Interviewer: The target is a TNase-like domain-containing protein from Mesorhizobium: MKTLWVLVIAWASVAPAASMPVCSGGHRVNCVVDGDTFWWRGKKYRIADIDAPETDASCEAERRLAAEATSKLKDLLANDFAVEPTGRFDRYGRRLVIVKIDNKSVGETLIAAGLARRWQGRKEHWCPAP

Our starting design is an 80-residue minibinder: MDEKRFERMLKELLNEAKDLFKGIKIDEKKLRKLIKKYFKKKEKEYKNLKFKSPEEKEMFWWAAYDHAEDAVIEDYKKNQ

Predicted structure:
């Protein structure tokens, strides 16, 4: 009987879109770590070509933006999204991916919102100058 | 560190390490030492930070955990 595989594609569209939670300890299958890092189906991905503010930054201004970026990514990934591998990996071995919603880049959406910057080969300076 | 959280983190890191280092036996004792090292380092960095709510603290804490796990994997890899 060859009918089993037809149901796999249709099933993906039936599941209600629950927002992905912010990650907590334990079982990390589908959750958002911060503004550029998330777990999807048991794998950890980093959104390519952006730099997001760090949750463990030394200044409060960057930590505030990190909280906003995390929340925004969580809300965006509550929609149907596609993960496109770039074939590149970061220094930790995480897959660098492009994430799209309706063929629009999530990374570009975060940049437009001021919650990420384009990656230019080095970490951005998010804290105000003294 | 909560022992229950530590054991959960160890199990997740062991699974991630098996995927990253295919076919290599993982030295669990070494991994435990690295987890304690990097977790303690993050706790020191966080001890003077102020958070607006317990929910904010929890969110930032789990992100710090996730980053510390990356550092553990990188350190473990370099010392193979």
């Amino acid at each position: 009987m060859k009918t089993l595989w037809v149901l796999v594609i249709a099933w993906a569209s039936v599941a209600p879109a629950a927002s992905m939670p912010v990650c907590s300890g334990g079982h990390r299958v589908n959750c958002v770590v911060d503004g550029d890092t998330f777990w999807w189906r048991g794998k950890k991905y980093r959104i390519a070509d952006i730099d997001a503010p760090e949750t463990d930054a030394s200044c409060e201004a960057e930590r505030r933006l990190a909280a906003e970026a995390t929340s925004k990514l969580k809300d965006l990934l509550a929609n149907d999204f596609a993960v496109e591998p770039t074939g590149r990996f970061d220094r930790y071995g995480r897959r660098l991916v492009i994430v799209k919603i309706d063929n629009k880049s999530v990374g570009e959406t975060l940049i437009a919102a001021g919650l990420a910057r384009r990656w230019q080969g080095r970490k951005e300076h998010w804290c105000p100058a003294p | 560190m909560d022992e229950k959280r530590f054991e959960r983190m160890l199990k997740e890191l062991l699974n991630e390490a098996k995927d990253l280092f295919k076919g290599i036996k993982i030295d669990e004792k070494k991994l435990r030492k690295l987890i304690k090292k990097y977790f303690k380092k993050k706790e020191k960095e966080y001890k003077n930070l102020k958070f607006k709510s317990p929910e904010e603290k929890e969110m930032f804490w789990w992100a710090a955990y996730d980053h510390a796990e990356d550092a553990v994997i990188e350190d473990y890899k370099k010392n193979q």

What does the site look like?

Designer: Mostly loops, around target residues 22–28, 54–58 and 89–95, with strands contributing V33, W39 and K44. It is rich in basic side chains, including R28, R94 and R95, and has an acidic stretch around D56. However plausible they sound, all the structures and binding effects here are predictions, not measurements.

Each mutant is compared with the template, the best design so far. We begin with the starting design, whose placement on the target is too uncertain to assign contacts.

Interviewer: Does D70→W, in the binder's third helix, bind less well than the template?

Designer: Yes, less well, by prediction. The mutant has no reliable placement either, so contacts can't explain the loss.

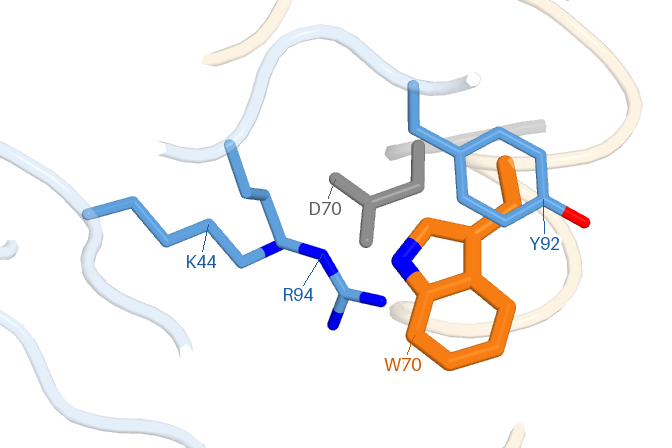
D70→W near target K44, Y92 and R94, with the old side chain gray, the new one orange and target residues blue. Here and below, any dashes link polar atoms that lie close in one sampled model; the text follows the consensus of the predictions, so the two can differ.

Interviewer: Before I put its neighbor E69→D on the order sheet, does it hurt binding?

Designer: No, it's predicted to be essentially neutral. Shortening the acid preserves its charge and leaves the docking unresolved. The template stays.

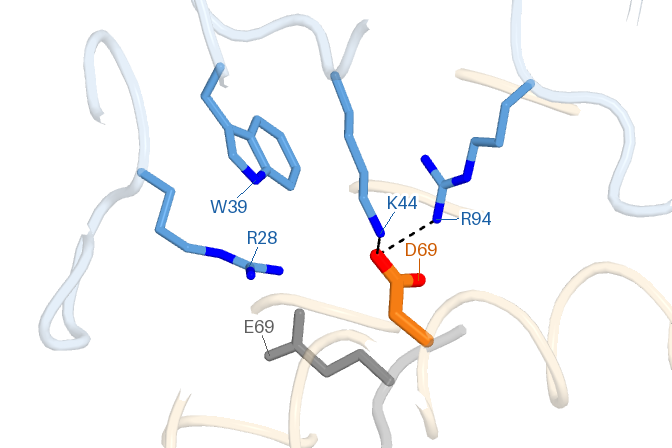
E69→D with target R28, W39, K44 and R94.

Interviewer: Give a verdict on W62→S/D66→L, both in helix 3: tighter, looser or the same?

Designer: About the same, as computed, so neither is kept. The pair removes an aromatic ring and a charge, and their separate effects are unknown.

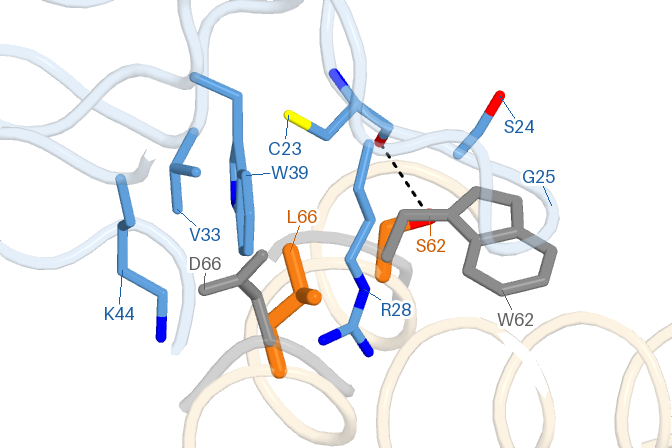
W62→S/D66→L with target S24, G25, R28, V33, W39 and K44.

Interviewer: Rate A63→L, on the same helix: helps, hurts or neutral?

Designer: Hurts, in the prediction. Leucine may need more room than this position offers, though there is no dependable structure to confirm that.

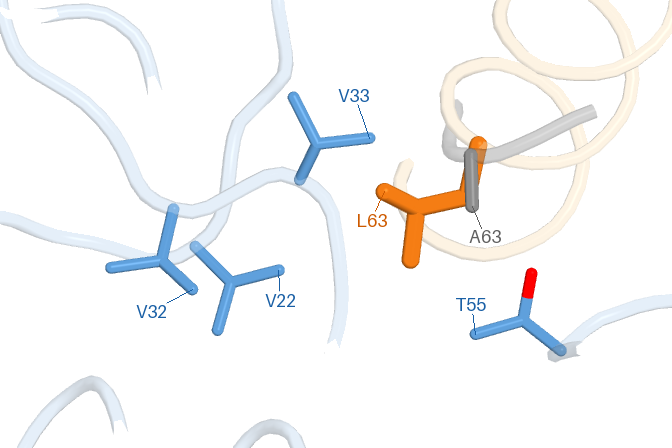
A63→L with target V22, V32, V33 and T55.

Interviewer: Is E74→A, farther along helix 3, a help, a hindrance or neither?

Designer: Neither, really, for predicted binding. The alanine is modelled against the target's Y92, but that brings no clear advantage, and we keep glutamate.

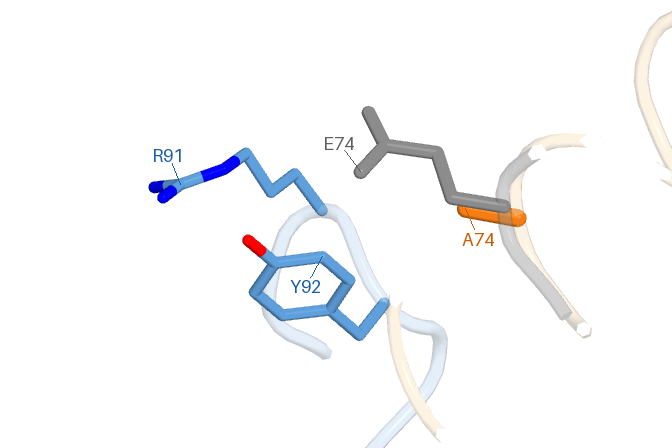
E74→A with target R91 and Y92.

Interviewer: Back at binder position 63, does A63→F bind less well than the template?

Designer: Yes, it's expected to bind less well, and its placement is uncertain. With both leucine and phenylalanine losing to alanine, I infer that bulk is unwelcome here.

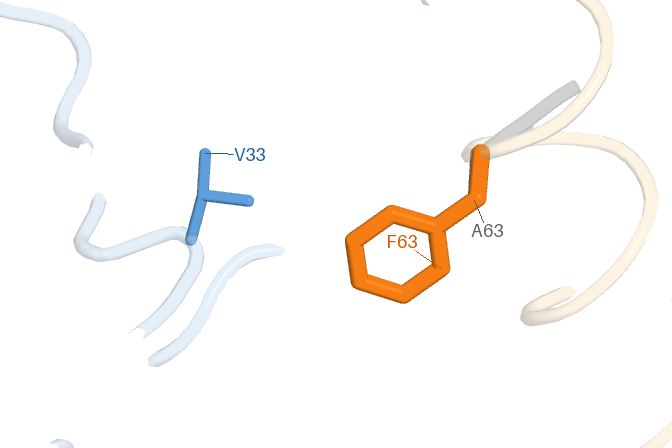
A63→F near target V33, with the old binder laid onto the new pose.

Interviewer: Would H67→V/K77→H, both in helix 3, hurt binding?

Designer: Yes, predicted binding suffers. Valine gives up histidine's hydrogen-bonding ring, and the second mutation reduces positive charge, but without a settled complex or single mutants I can't assign blame.

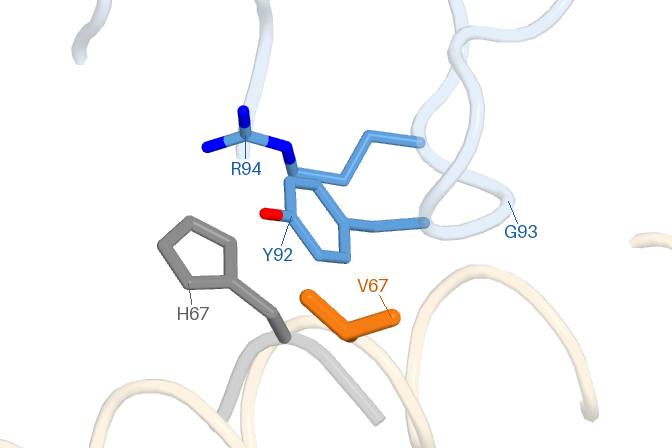
H67→V near target Y92, G93 and R94, with the old binder laid onto the new pose.

Interviewer: D66→E lengthens an acid in helix 3. Tighter, looser or the same?

Designer: Tighter, by prediction, and it becomes the template. The binder now has a defined placement. Its E66 forms salt bridges with the target's R28 and K44, hydrogen-bonds to W39, and rests against R28 and V33. The extra carbon probably helps the carboxylate reach those basic groups.

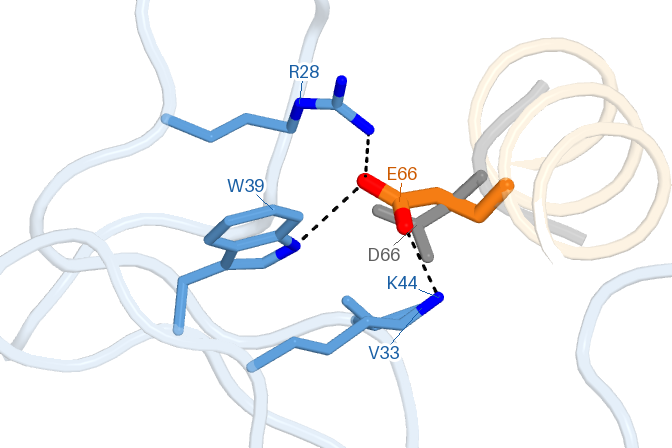
D66→E with target R28, V33, W39 and K44.

Interviewer: The binder's R5, in helix 1, makes no lasting contact with the target. How do you rate R5→K?

Designer: It hurts computed binding, and the docking becomes uncertain again. The charge is unchanged, and the contacts don't explain this one.

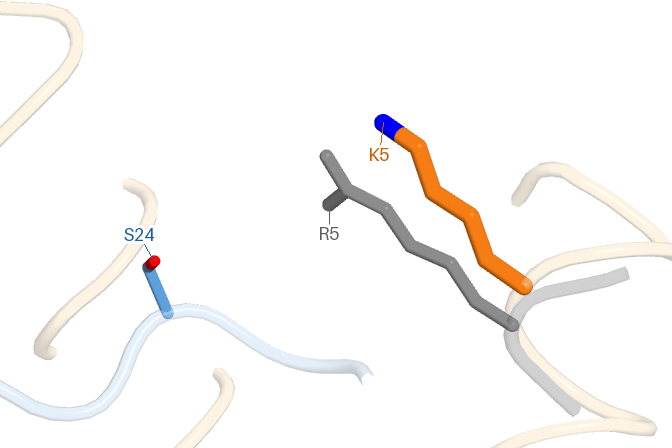
R5→K near target S24, with the mutant laid onto the earlier design's pose.

Interviewer: E66→N replaces the glutamate bridging target R28 and K44. Could you give me your verdict: help, hindrance or neither?

Designer: A large hindrance, as predicted, with no trustworthy placement left. Asparagine is shorter and uncharged, so it can hydrogen-bond but cannot form those salt bridges. Their loss is the likely cause.

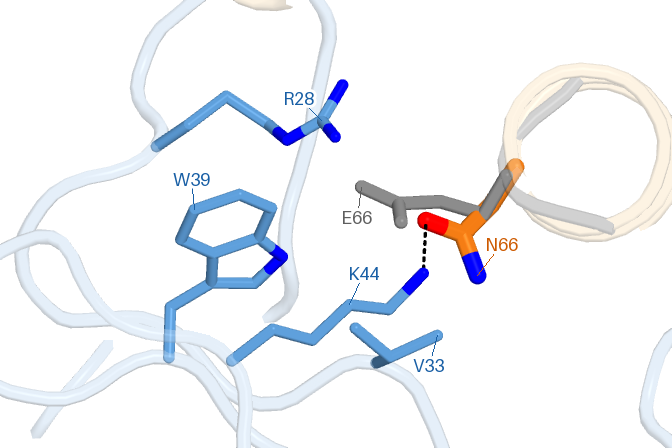
E66→N with target R28, V33, W39 and K44.

Interviewer: The binder's A71, in helix 3, only grazes target Y92. Does A71→E bind less well than the template?

Designer: No, it's predicted to bind far better, and we carry it forward. Yet the glutamate also just grazes Y92. The changes lie elsewhere: binder E16 gains a salt bridge to target R95 and a hydrogen bond to the backbone of target K44, while binder E56 pairs with target R63. Binder Y46 loses its hydrogen bond to the target's D56 backbone. Extra negative charge may suit this basic site, but no direct contact accounts for the gain.

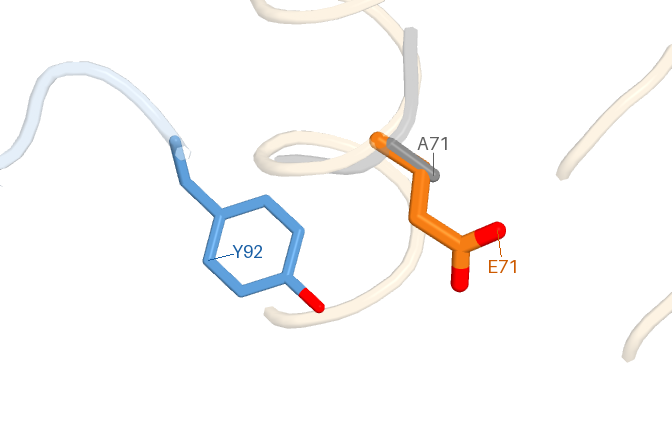
A71→E with target Y92.

Interviewer: Binder E69 now forms a salt bridge with target R28. Before I order E69→L, does it hurt?

Designer: Yes, binding is expected to suffer. Leucine only brushes R28. Binder E16 picks up that arginine and target W39, but loses its bond to the target's K44 backbone. Binder R8 leaves target H27, and binder E12 loses its bond to the R28 backbone. Since aspartate is tolerated in the starting design, charge probably matters more than length here.

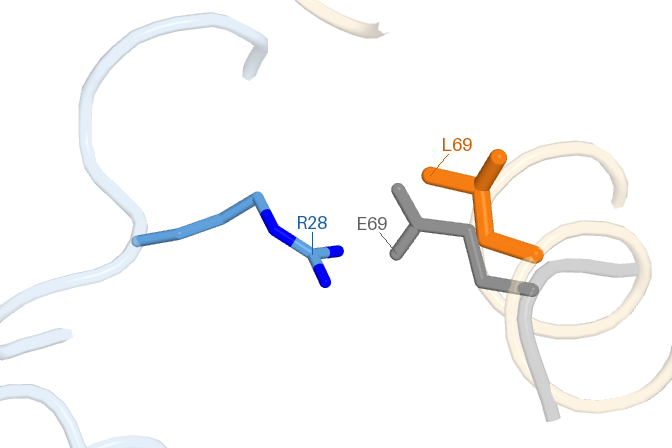
E69→L with target R28.

Interviewer: In helix 3, binder M59 lightly touches target V22 and T55, while E66 engages target R28, V33, W39 and K44. Is M59→Q/E66→D tighter, looser or the same?

Designer: Tighter, as modelled, and both mutations enter the template. Glutamine settles against target V22, and aspartate retains the salt bridges and hydrogen bonds. Binder E16 now lies against target W39, and binder Y46 regains its bond to the target's D56 backbone. The shorter acid evidently reaches well enough in this background, but neither mutation can take the credit alone.

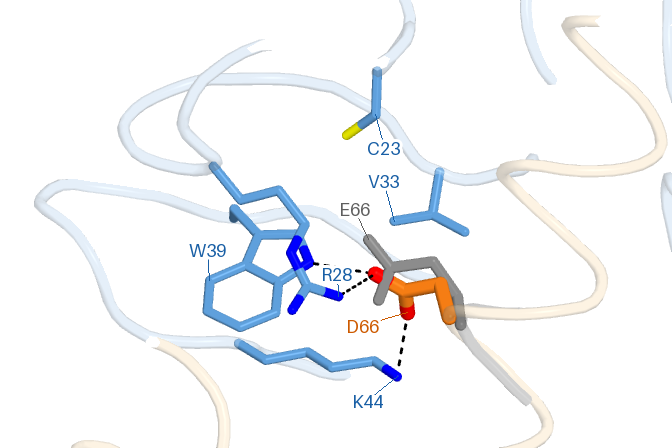
E66→D with target C23, R28, V33, W39 and K44.

Interviewer: Besides that backbone bond, binder Y46 in helix 2 leans on target S58, and binder A64 in helix 3 sits against target D56. Rate Y46→A/A64→V.

Designer: It hurts predicted binding badly. The new alanine has no stable contact, valine still meets target D56, and the binder shifts. It gains some contacts, including L49 against target S58, but its R8 and M9 lose contacts with target G25, H27 and R28. Losing the tyrosine, crowding at position 64, or both could be responsible.

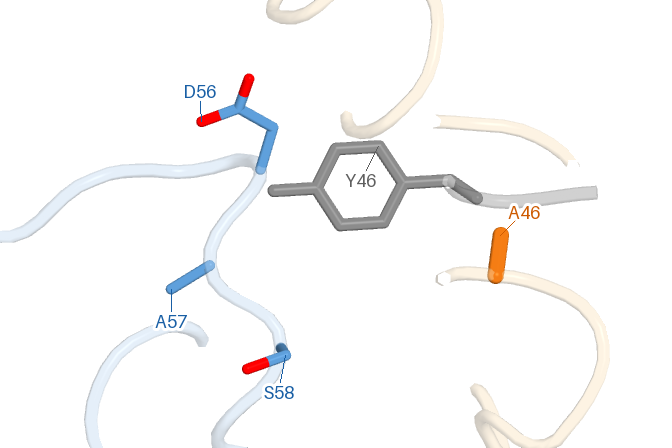
Y46→A with target D56, A57 and S58.

Interviewer: Binder D19, in helix 1, forms salt bridges with target K43 and R95, while binder E58, in helix 3, skims target S24. Is D19→L/E58→S a help, a hindrance or neither?

Designer: A major hindrance in the prediction. Serine hydrogen-bonds to the target's S24 backbone and binder W62 gains packing, but leucine finds no steady partner, and binder R8, E12 and E16 each lose a contact. I suspect the missing salt bridges loosen helix 1, though the two mutations aren't separated.

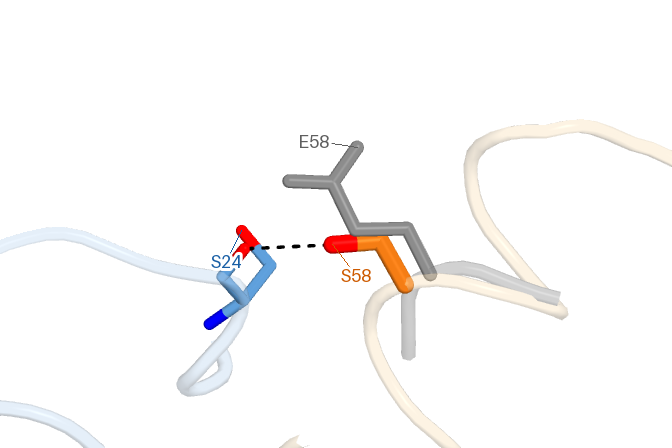
E58→S with target S24.

Interviewer: Binder Q59 rests against target V22. Does Q59→S bind less well than the template?

Designer: Yes, less well, as computed. Serine leaves V22 and makes only glancing contact with target T55. Binder E58 and W62 gain hydrogen bonds to the target's backbone at G25 and S24, apparently without compensating. Serine is probably too short to pack as glutamine does.

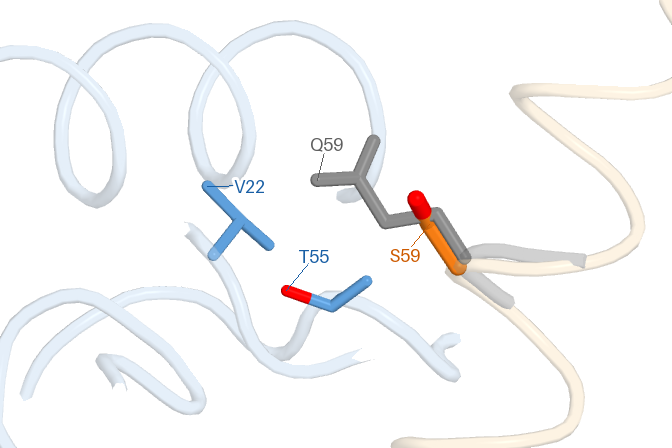
Q59→S with target V22 and T55.

Interviewer: Which design comes out best overall?

Designer: The one carrying M59→Q/A71→E, with position 66 back at aspartate. It is predicted to bind far better than the start, with a confidently modelled interface: MDEKRFERMLKELLNEAKDLFKGIKIDEKKLRKLIKKYFKKKEKEYKNLKFKSPEEKEQFWWAAYDHAEDEVIEDYKKNQ

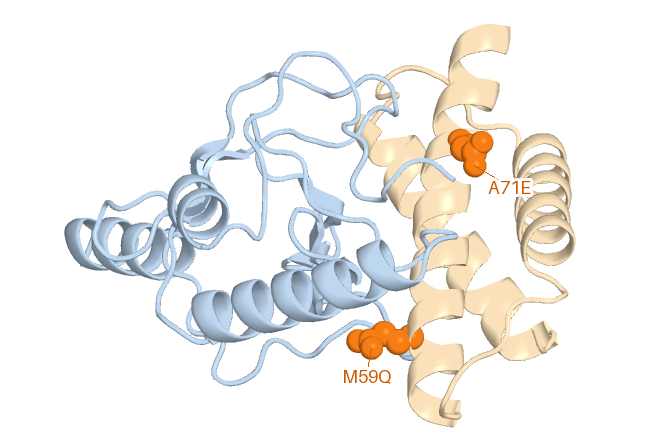
The whole final complex, with the target pale blue, the binder pale orange and the side chains that differ from the start as orange spheres.

Interviewer: So what does this target want from a binder?

Designer: The predictions favor acids facing its basic residues. On helix 3, that means an acid at 66 for target R28 and K44, at 69 for R28, and at 70 for K44 and R94. On helix 1, E12 pairs with target R28, E16 with R95, and D19 with K43 and R95. Glutamate at binder position 71 is strongly favored despite scant direct contact.

Around the target's D56, the modelled interface relies on hydrogen bonds from binder Y46 and H67, a salt bridge from binder K42, and small alanines at 63 and 64 lying against target T55 and D56. At binder position 59, glutamine is preferred to serine beside target V22.

The predictions argue against bulk at 63, tryptophan at 70, and neutralizing 66 or 69 once they form salt bridges. They also caution against replacing binder D19 or Y46 with nonpolar residues, although that evidence comes only from paired mutations.